# Substitutions in a nanobody against a YgiT-type zinc finger protein

Target, a bacterial YgiT-type zinc finger protein: MPKKTKSSKPAACGSCGGTDLVRRITTYPVMLTGDLEGRQIDVGRVALHQCRACGHMMPTPAGQAKVDRLVERGIELFRDLGGPRPPAGA

Starting nanobody, numbered sequentially along the chain: QVQLQESGGGLVQPGGSLRLSCAASGDVSRLYAVGWYRQSPGKQRELVATITTEGMKLHVYSVKGRFTISRENAKNAWYLQMNSLKPEDTGVYYCHALSYSGAHSWGQGTQVTVSS

Here is the predicted structure of the unmutated complex.
Amino acid sequence: MPKKTKSSKPAACGSCGGTDLVRRITTYPVMLTGDLEGRQIDVGRVALHQCRACGHMMPTPAGQAKVDRLVERGIELFRDLGGPRPPAGA
Amino acid sequence: QVQLQESGGGLVQPGGSLRLSCAASGDVSRLYAVGWYRQSPGKQRELVATITTEGMKLHVYSVKGRFTISRENAKNAWYLQMNSLKPEDTGVYYCHALSYSGAHSWGQGTQVTVSS
């Protein structure tokens, strides 16, 4: 089943092992850890495969590259915003 | 400099909805991120949600599925749709903007009160 498209599909869900995977372009949530725990970045319009059995999302290589770039920018933004305490002088 | 004006706060019963609006004026061409912070009684001001010019959304996990941030491209306006409101959502909600130059701007805040 060789294809020259961007449809290279994982054989199984990386979380539950199920094989019922669907290709989607949708929002991919990334939950932050460490000093940013409790915060989330939603990256829009990410190409991924989603498991219909458990909902696990597995970005395509192109989708993962977008996620990595925008999450890096989002972490920088969270740090520039100063977390829950805004700069003085308001 | 950018001026921000919030509206849409009020008193609502638990389970209800409100939509907050933030209108920006002034030098809006350089805005990178606009969003909402809230300050609940007895707590520190916290980020609720923000949206960037790339459409990336940042939010605290506690509002997942209940609050949606959006922007209206043509009007320099941003919205926070708040559904399934709980008493713990009570607080003053501030619009906040970050420019590409690193400048921060704040609105004066709008009160949201969720009580039965």
């Amino acid at each position: 089943m060789p294809k020259k498209t961007k449809s290279s599909k994982p054989a199984a869900c990386g979380s539950c092992g199920g094989t019922d995977l669907v290709r989607r372009i949708t929002t991919y949530p990334v939950m932050l850890t460490g000093d940013l725990e409790g915060r989330q970045i939603d990256v829009g319009r990410v190409a991924l495969h989603q498991c219909r059995a458990c909902g696990h999302m597995m970005p395509t290589p192109a989708g993962q590259a977008k996620v990595d770039r925008l999450v890096e920018r989002g972490i920088e933004l969270f740090r520039d915003l100063g977390g829950p305490r805004p700069p003085a002088g308001a | 400099q950018v001026q921000l004006q919030e509206s849409g706060g009020g008193l609502v019963q638990p389970g209800g909805s409100l939509r907050l609006s933030c209108a920006a004026s002034g030098d809006v061409s350089r805005l990178y991120a606009v969003g909402w912070y809230r300050q609940s009684p007895g707590k520190q001001r916290e980020l609720v949600a923000t949206i960037t010019t790339e459409g990336m959304k940042l939010h605290v996990y506690s509002v997942k599925g209940r609050f949606t941030i959006s922007r209206e491209n043509a009007k320099n306006a941003w919205y926070l749709q708040m559904n399934s409101l709980k008493p713990e959502d009570t607080g003053v909600y501030y619009c906040h903007a970050l420019s590409y130059s690193g400048a921060h701007s704040w609105g004066q805040g709008t009160q949201v009160t969720v009580s039965s």

Every structure and binding effect here came from prediction rather than a laboratory test.

## 1. G55D

If I had to sum up the prediction for G55D, it'd be "far better". The binder's G55, in CDR2, had only grazed target D42. The aspartate formed salt bridges with target R45 and K66 and lay against target G44, sharing a backbone hydrogen bond with it. Placing an acid between basic side chains probably explained the gain. This design became the reference.

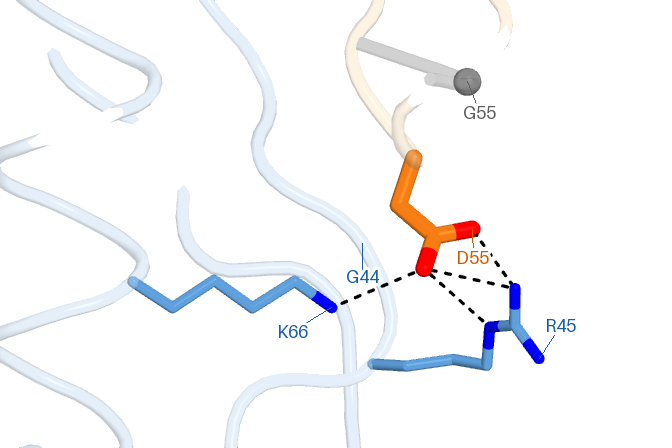
G55D with target G44, R45 and K66, showing the old side chain in gray, the new one in orange and target residues in blue. In every panel, a dashed line is a polar contact in that particular model; the description keeps to bonds found in a majority of the models.

## 2. L58P and L98F

With L58P and L98F, predicted binding suffered badly. In CDR2, L58 had rested on target helix residues G74, L77 and F78, whereas proline reached only F78. In CDR3, F98 made firmer contact with target L77 than leucine had. I suspected the lost packing at 58, though the substitutions weren't separated.

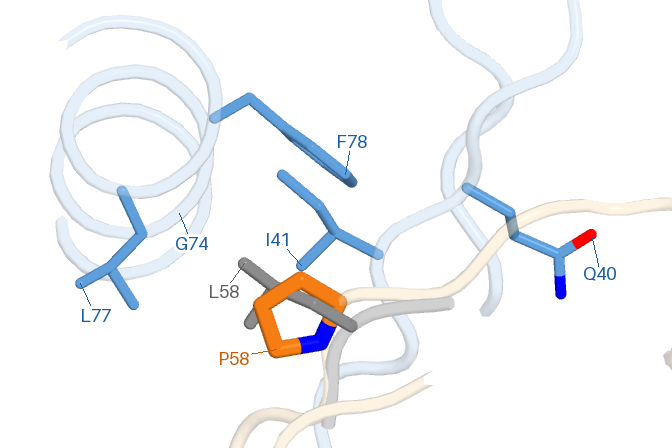
L58P with target I41, G74, L77 and F78.

## 3. D55G and L58R

D55G and L58R strongly disfavored binding in the model, and no reliable complex emerged. Glycine removed the acid that had paired with target R45 and K66, while arginine brought charge to a hydrophobic contact. Either could have hurt.

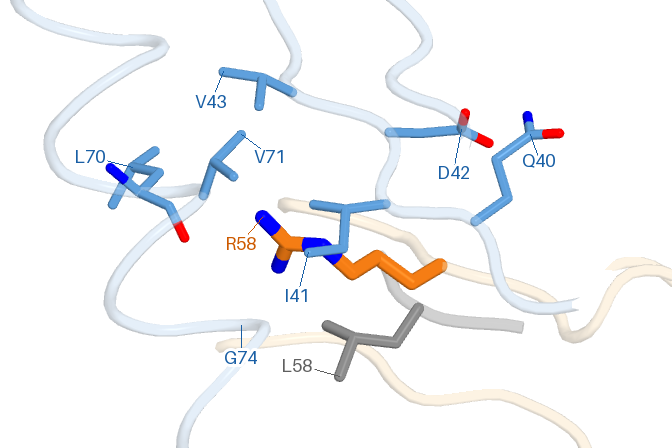
L58R laid onto the earlier design's pose, with target I41, V43, L70 and G74.

## 4. T52I and L58R

With T52I and L58R, the binder was predicted to fall far below the reference. T52, in CDR2, had only brushed target L77, so it had little contact to lose. The binding mode again became uncertain, this time with D55 intact, which cast suspicion on arginine at 58.

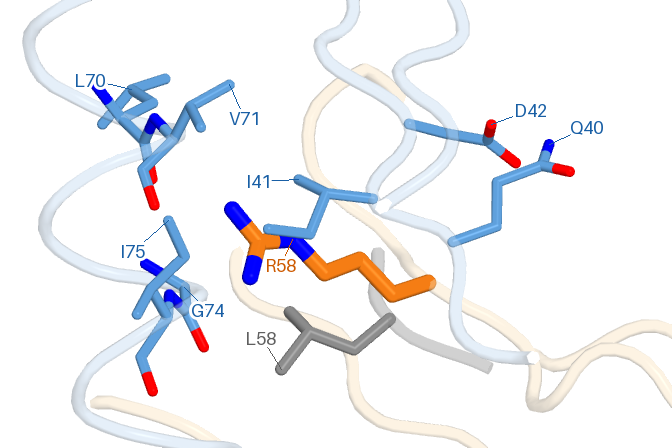
L58R laid onto the earlier design's pose, with target I41, L70, V71 and G74.

## 5. T52K and H59L

T52K and H59L together made for a tighter predicted binder. In CDR2, L59 kept the histidine's packing and backbone hydrogen bond with target Q40. K52 sat near target R73, a pairing of like charges that wouldn't normally help.

Elsewhere, binder A33 gained contact with target L77, and binder L47 and T50 with target L81, while several CDR2 contacts disappeared. A small shift in seating may have helped, but I couldn't credit either substitution alone. Both were carried into the new reference.

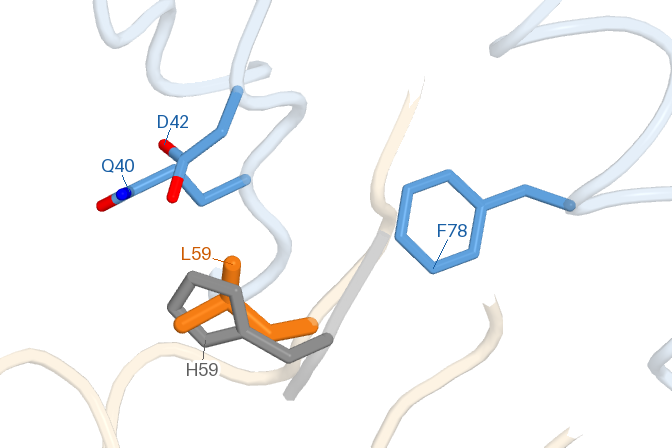
H59L with target Q40, D42 and F78.

## 6. Y32F and D55E

Y32F and D55E made predicted binding weaker. In CDR1, phenylalanine leaned on target L77 as tyrosine had. E55 kept the salt bridges to target R45 and K66 but no longer packed against K66. The longer acid may have fitted less snugly, or the tyrosine hydroxyl may have mattered.

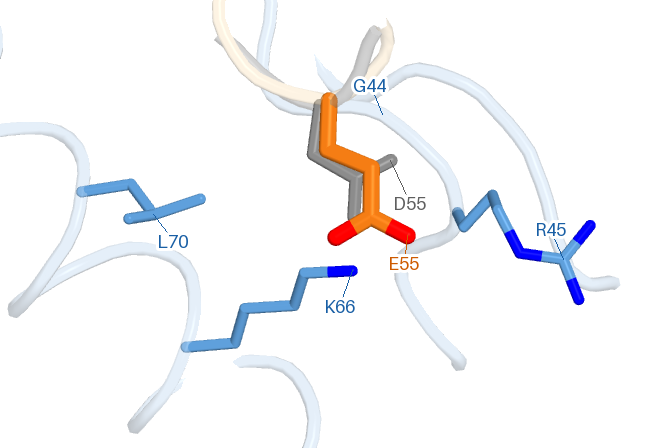
D55E with target G44, R45, K66 and L70.

## 7. M56V and L58I

My verdict on M56V with L58I, going by the prediction, was "much worse". In CDR2, M56 had stretched across target R73, G74 and L77, while valine reached only L70. I58 kept target L77 and F78 but lost I41. Both new side chains branch close to the backbone, which may have suited this surface poorly.

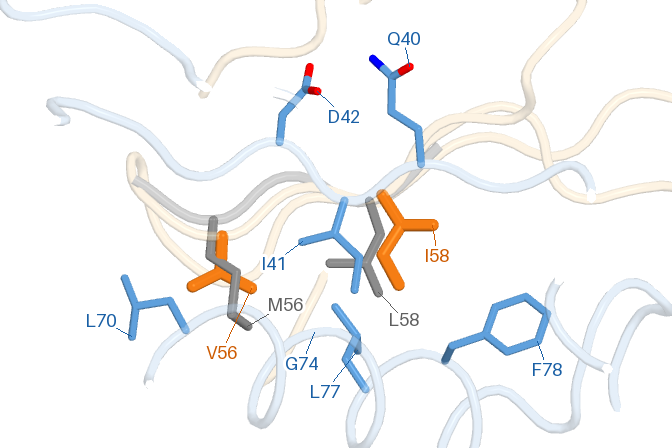
L58I and M56V with target I41, L70, G74, L77 and F78.

## 8. A33P and L59H

As for A33P and L59H, modelled binding dropped sharply. P33, in CDR1, added target L81 to the alanine's contact with L77. H59 kept the backbone bond to target Q40 and traded packing there for a hydrogen bond to target D42. The contacts didn't explain so large a loss, though proline may have strained the binder's backbone.

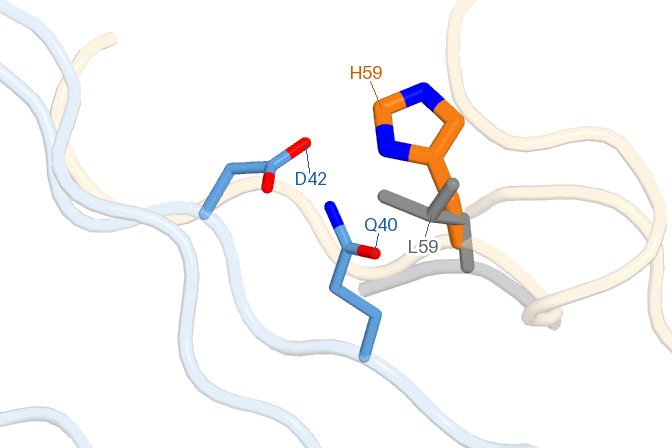
L59H with target Q40 and D42.

## 9. E54V and L58I

E54V and L58I in CDR2 worked heavily against predicted binding. Position 54 made only glancing contact near target G44 with either side chain. I58 again lost target I41, suggesting that leucine's shape mattered as well as its hydrophobicity, although removing an acid near target R45 could have contributed.

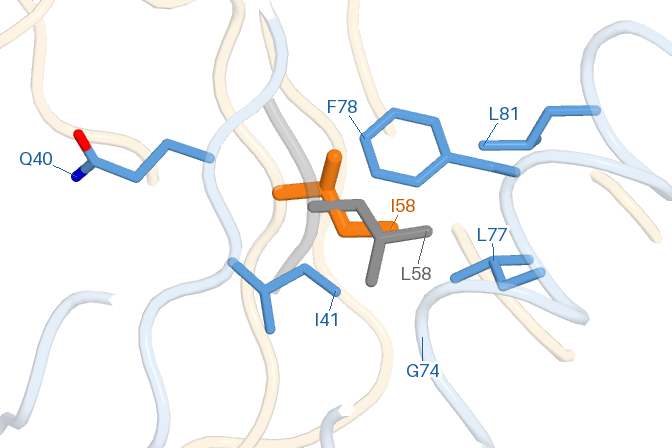
L58I with target I41, G74, L77 and F78.

## 10. T50I and L58Y

T50I and L58Y put the binder well below the reference in the prediction, with no dependable placement on the target. In CDR2, T50 had touched target L81, and L58 had nestled among target I41, L77 and F78. Larger side chains may have crowded these sites.

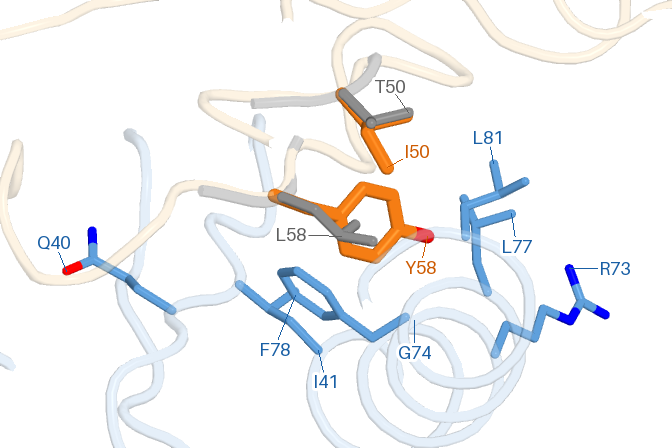
L58Y and T50I with target I41, L77, F78 and L81.

## 11. D55W and L58F

D55W and L58F were expected to give a far looser binder, and the model couldn't settle on a complex. Tryptophan lacked the charge to pair with target R45 and K66, and phenylalanine may have been too broad for the leucine's site.

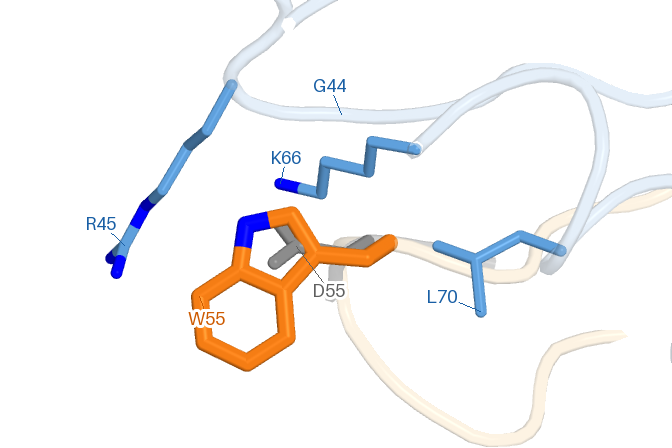
D55W with target G44, R45, K66 and L70.

## 12. S101G

S101G left predicted binding about the same. Neither residue at this CDR3 position made lasting contact with the target, so there was probably little to gain or lose. The reference kept serine.

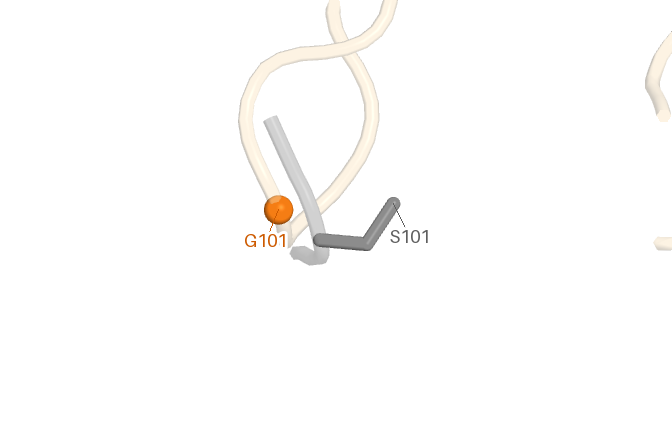
S101G, with no target residue close enough to be drawn.

## 13. D55N and L58K

In short, the prediction for D55N with L58K was "far worse". Asparagine kept the aspartate's size without its charge, and lysine placed a charge where leucine had met target I41, L77 and F78. With no trustworthy pose, I couldn't divide the blame.

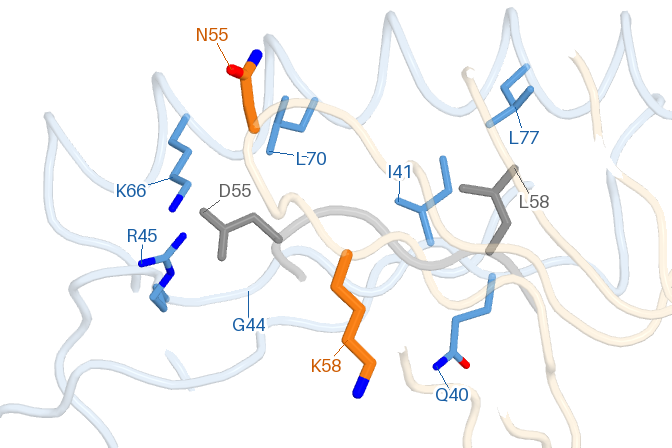
D55N and L58K laid onto the earlier design's pose, with target I41, R45, K66 and L77.

## 14. D55T

With D55T, computed binding suffered. Threonine preserved the backbone bond to target G44 and the packing against target G44 and R45, but lost the salt bridges and all contact with target K66. As a lone substitution, it was good evidence that the carboxylate contributed beyond the backbone pairing.

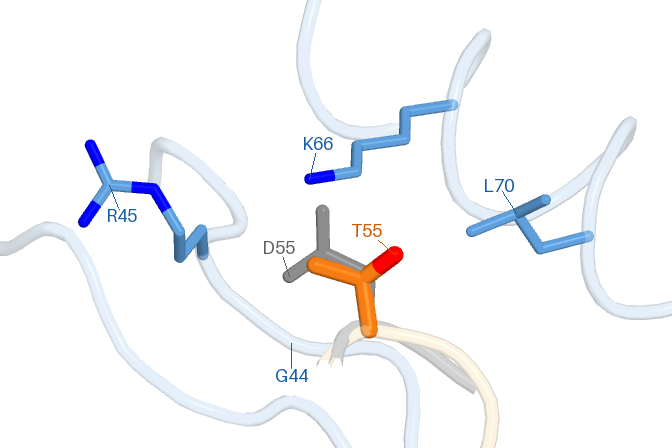
D55T with target G44, R45, K66 and L70.

## 15. D55N and L58W

D55N and L58W strongly disfavored predicted binding and left the binder's placement unresolved. The pair neutralized the acid facing target R45 and K66 and put a bulky ring into the leucine's site. Both were plausible causes.

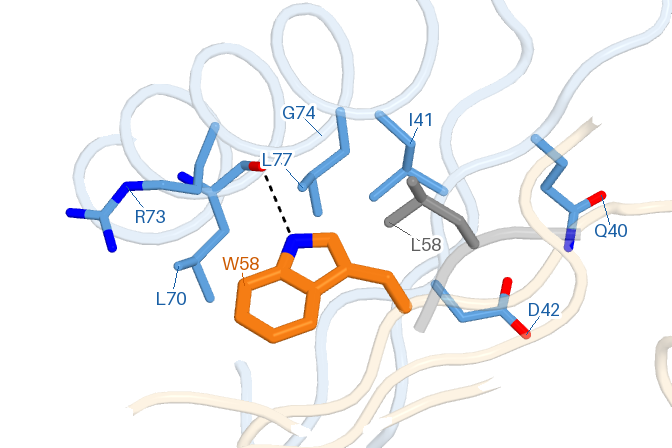
L58W with target I41, L70, G74 and L77.

## 16. L98Y and H104F

With L98Y and H104F, the binder was predicted to sit about level with the reference. In CDR3, L98 had only skimmed target L77 and L81. Tyrosine packed against them and against target D80, with which it also formed a hydrogen bond. F104 lay on target R85, where histidine had merely grazed D80. These extra contacts brought no evident benefit, and neither substitution was kept.

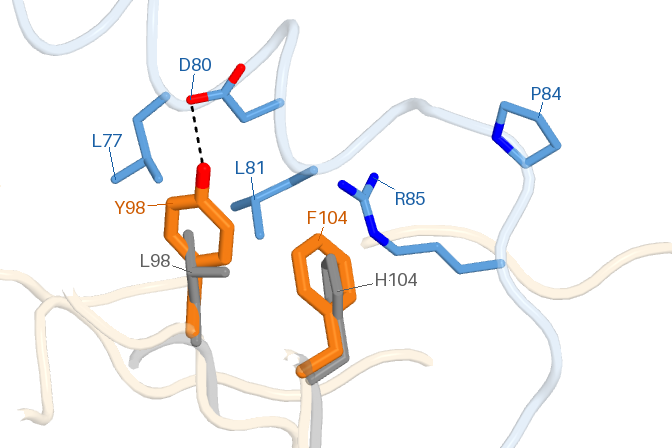
L98Y and H104F with target L77, D80, L81 and R85.

## 17. L58V and L59Y

L58V and L59Y likely made the binder much looser, according to the model. V58 still touched target I41, L77 and F78. Y59 kept the backbone bond to target Q40 but shifted its packing to D42, and binder A33 lost target L77. Valine may have underfilled the site, but the contacts alone didn't account for the drop.

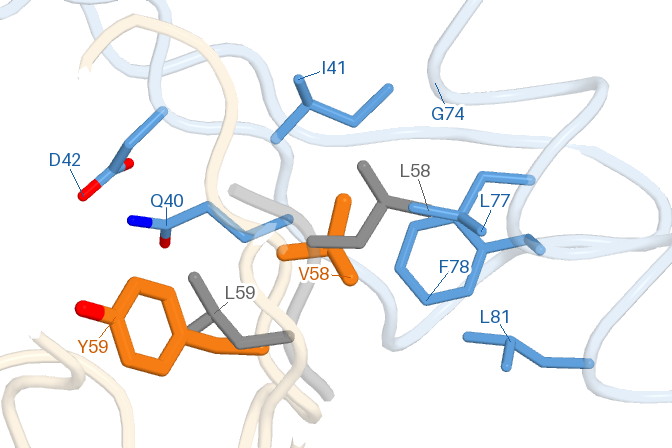
L58V and L59Y with target Q40, I41, D42, L77 and F78.

## 18. L58W

L58W made predicted binding far weaker, with no convincing complex. Here the substitution stood alone, so replacing leucine with tryptophan was enough to cause the loss. The space among target I41, L77 and F78 was probably too small for the ring.

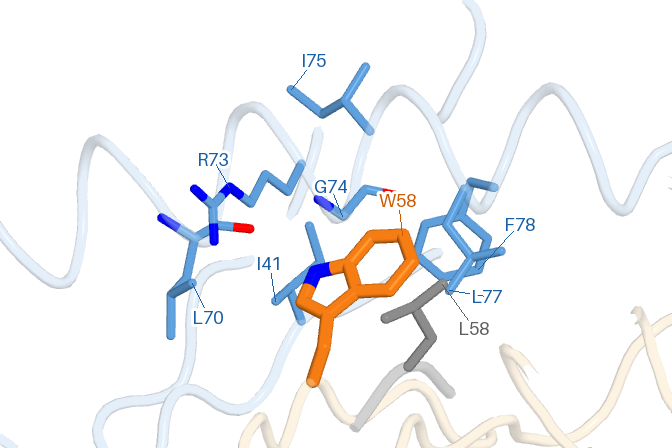
L58W laid onto the earlier design's pose, with target I41, G74, L77 and F78.

## 19. M56L and A103R

If I had to put the prediction for M56L with A103R in a word, it'd be "better". L56 kept the methionine's contacts with target R73 and G74 and exchanged L77 for L70. Binder K52 also no longer sat close to target R73. Position 103, in CDR3, had no stable target contact before or after.

Leucine may have fitted the helix better, where the shorter valine had reached only target L70, but an indirect effect of R103 couldn't be excluded. Both substitutions were kept.

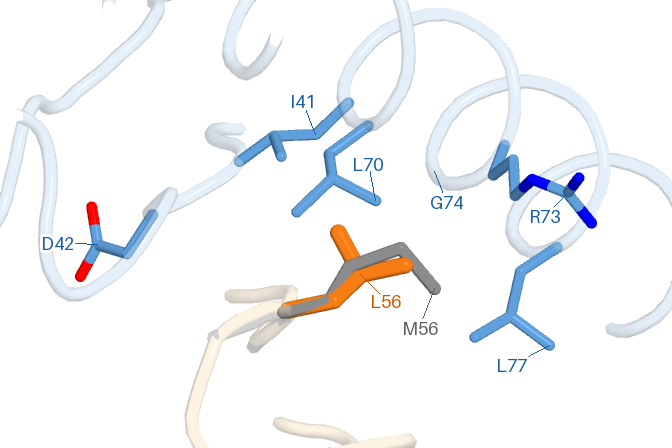
M56L with target L70, R73, G74 and L77.

## The best design and what this target wants

The best design carried T52K, G55D, M56L, H59L and A103R. It had a confidently modelled interface and was predicted to bind far better than the starting nanobody.

Final sequence: QVQLQESGGGLVQPGGSLRLSCAASGDVSRLYAVGWYRQSPGKQRELVATIKTEDLKLLVYSVKGRFTISRENAKNAWYLQMNSLKPEDTGVYYCHALSYSGRHSWGQGTQVTVSS

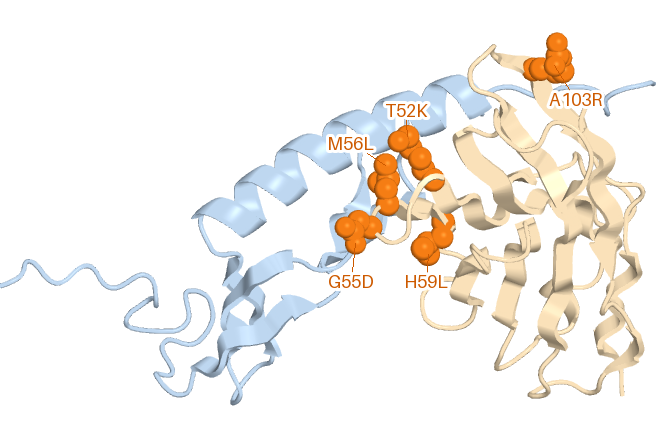
The final complex, with the target in pale blue, the binder in pale orange and side chains that differ from the start as orange spheres.

The predictions favored an interface centered on CDR2, with a short acid at binder position 55 facing target R45 and K66, and leucine at 58 among target I41, L77 and F78. Leucines at 56, against the target helix, and 59, against its strand, belonged to favorable pairs but weren't tested alone.

Binder residues 55, 57, 59 and 61 made backbone hydrogen bonds with target G44, D42, Q40 and G38, respectively. Binder Y32, A33, L47 and T50 covered the hydrophobic patch of target L77, F78 and L81.

Above all, the predictions argued against replacing L58. Every design that did so fared far worse, although only tryptophan was tested alone. They also disfavored losing the charge at 55, and gave no reward for the extra CDR3 contacts that were tried.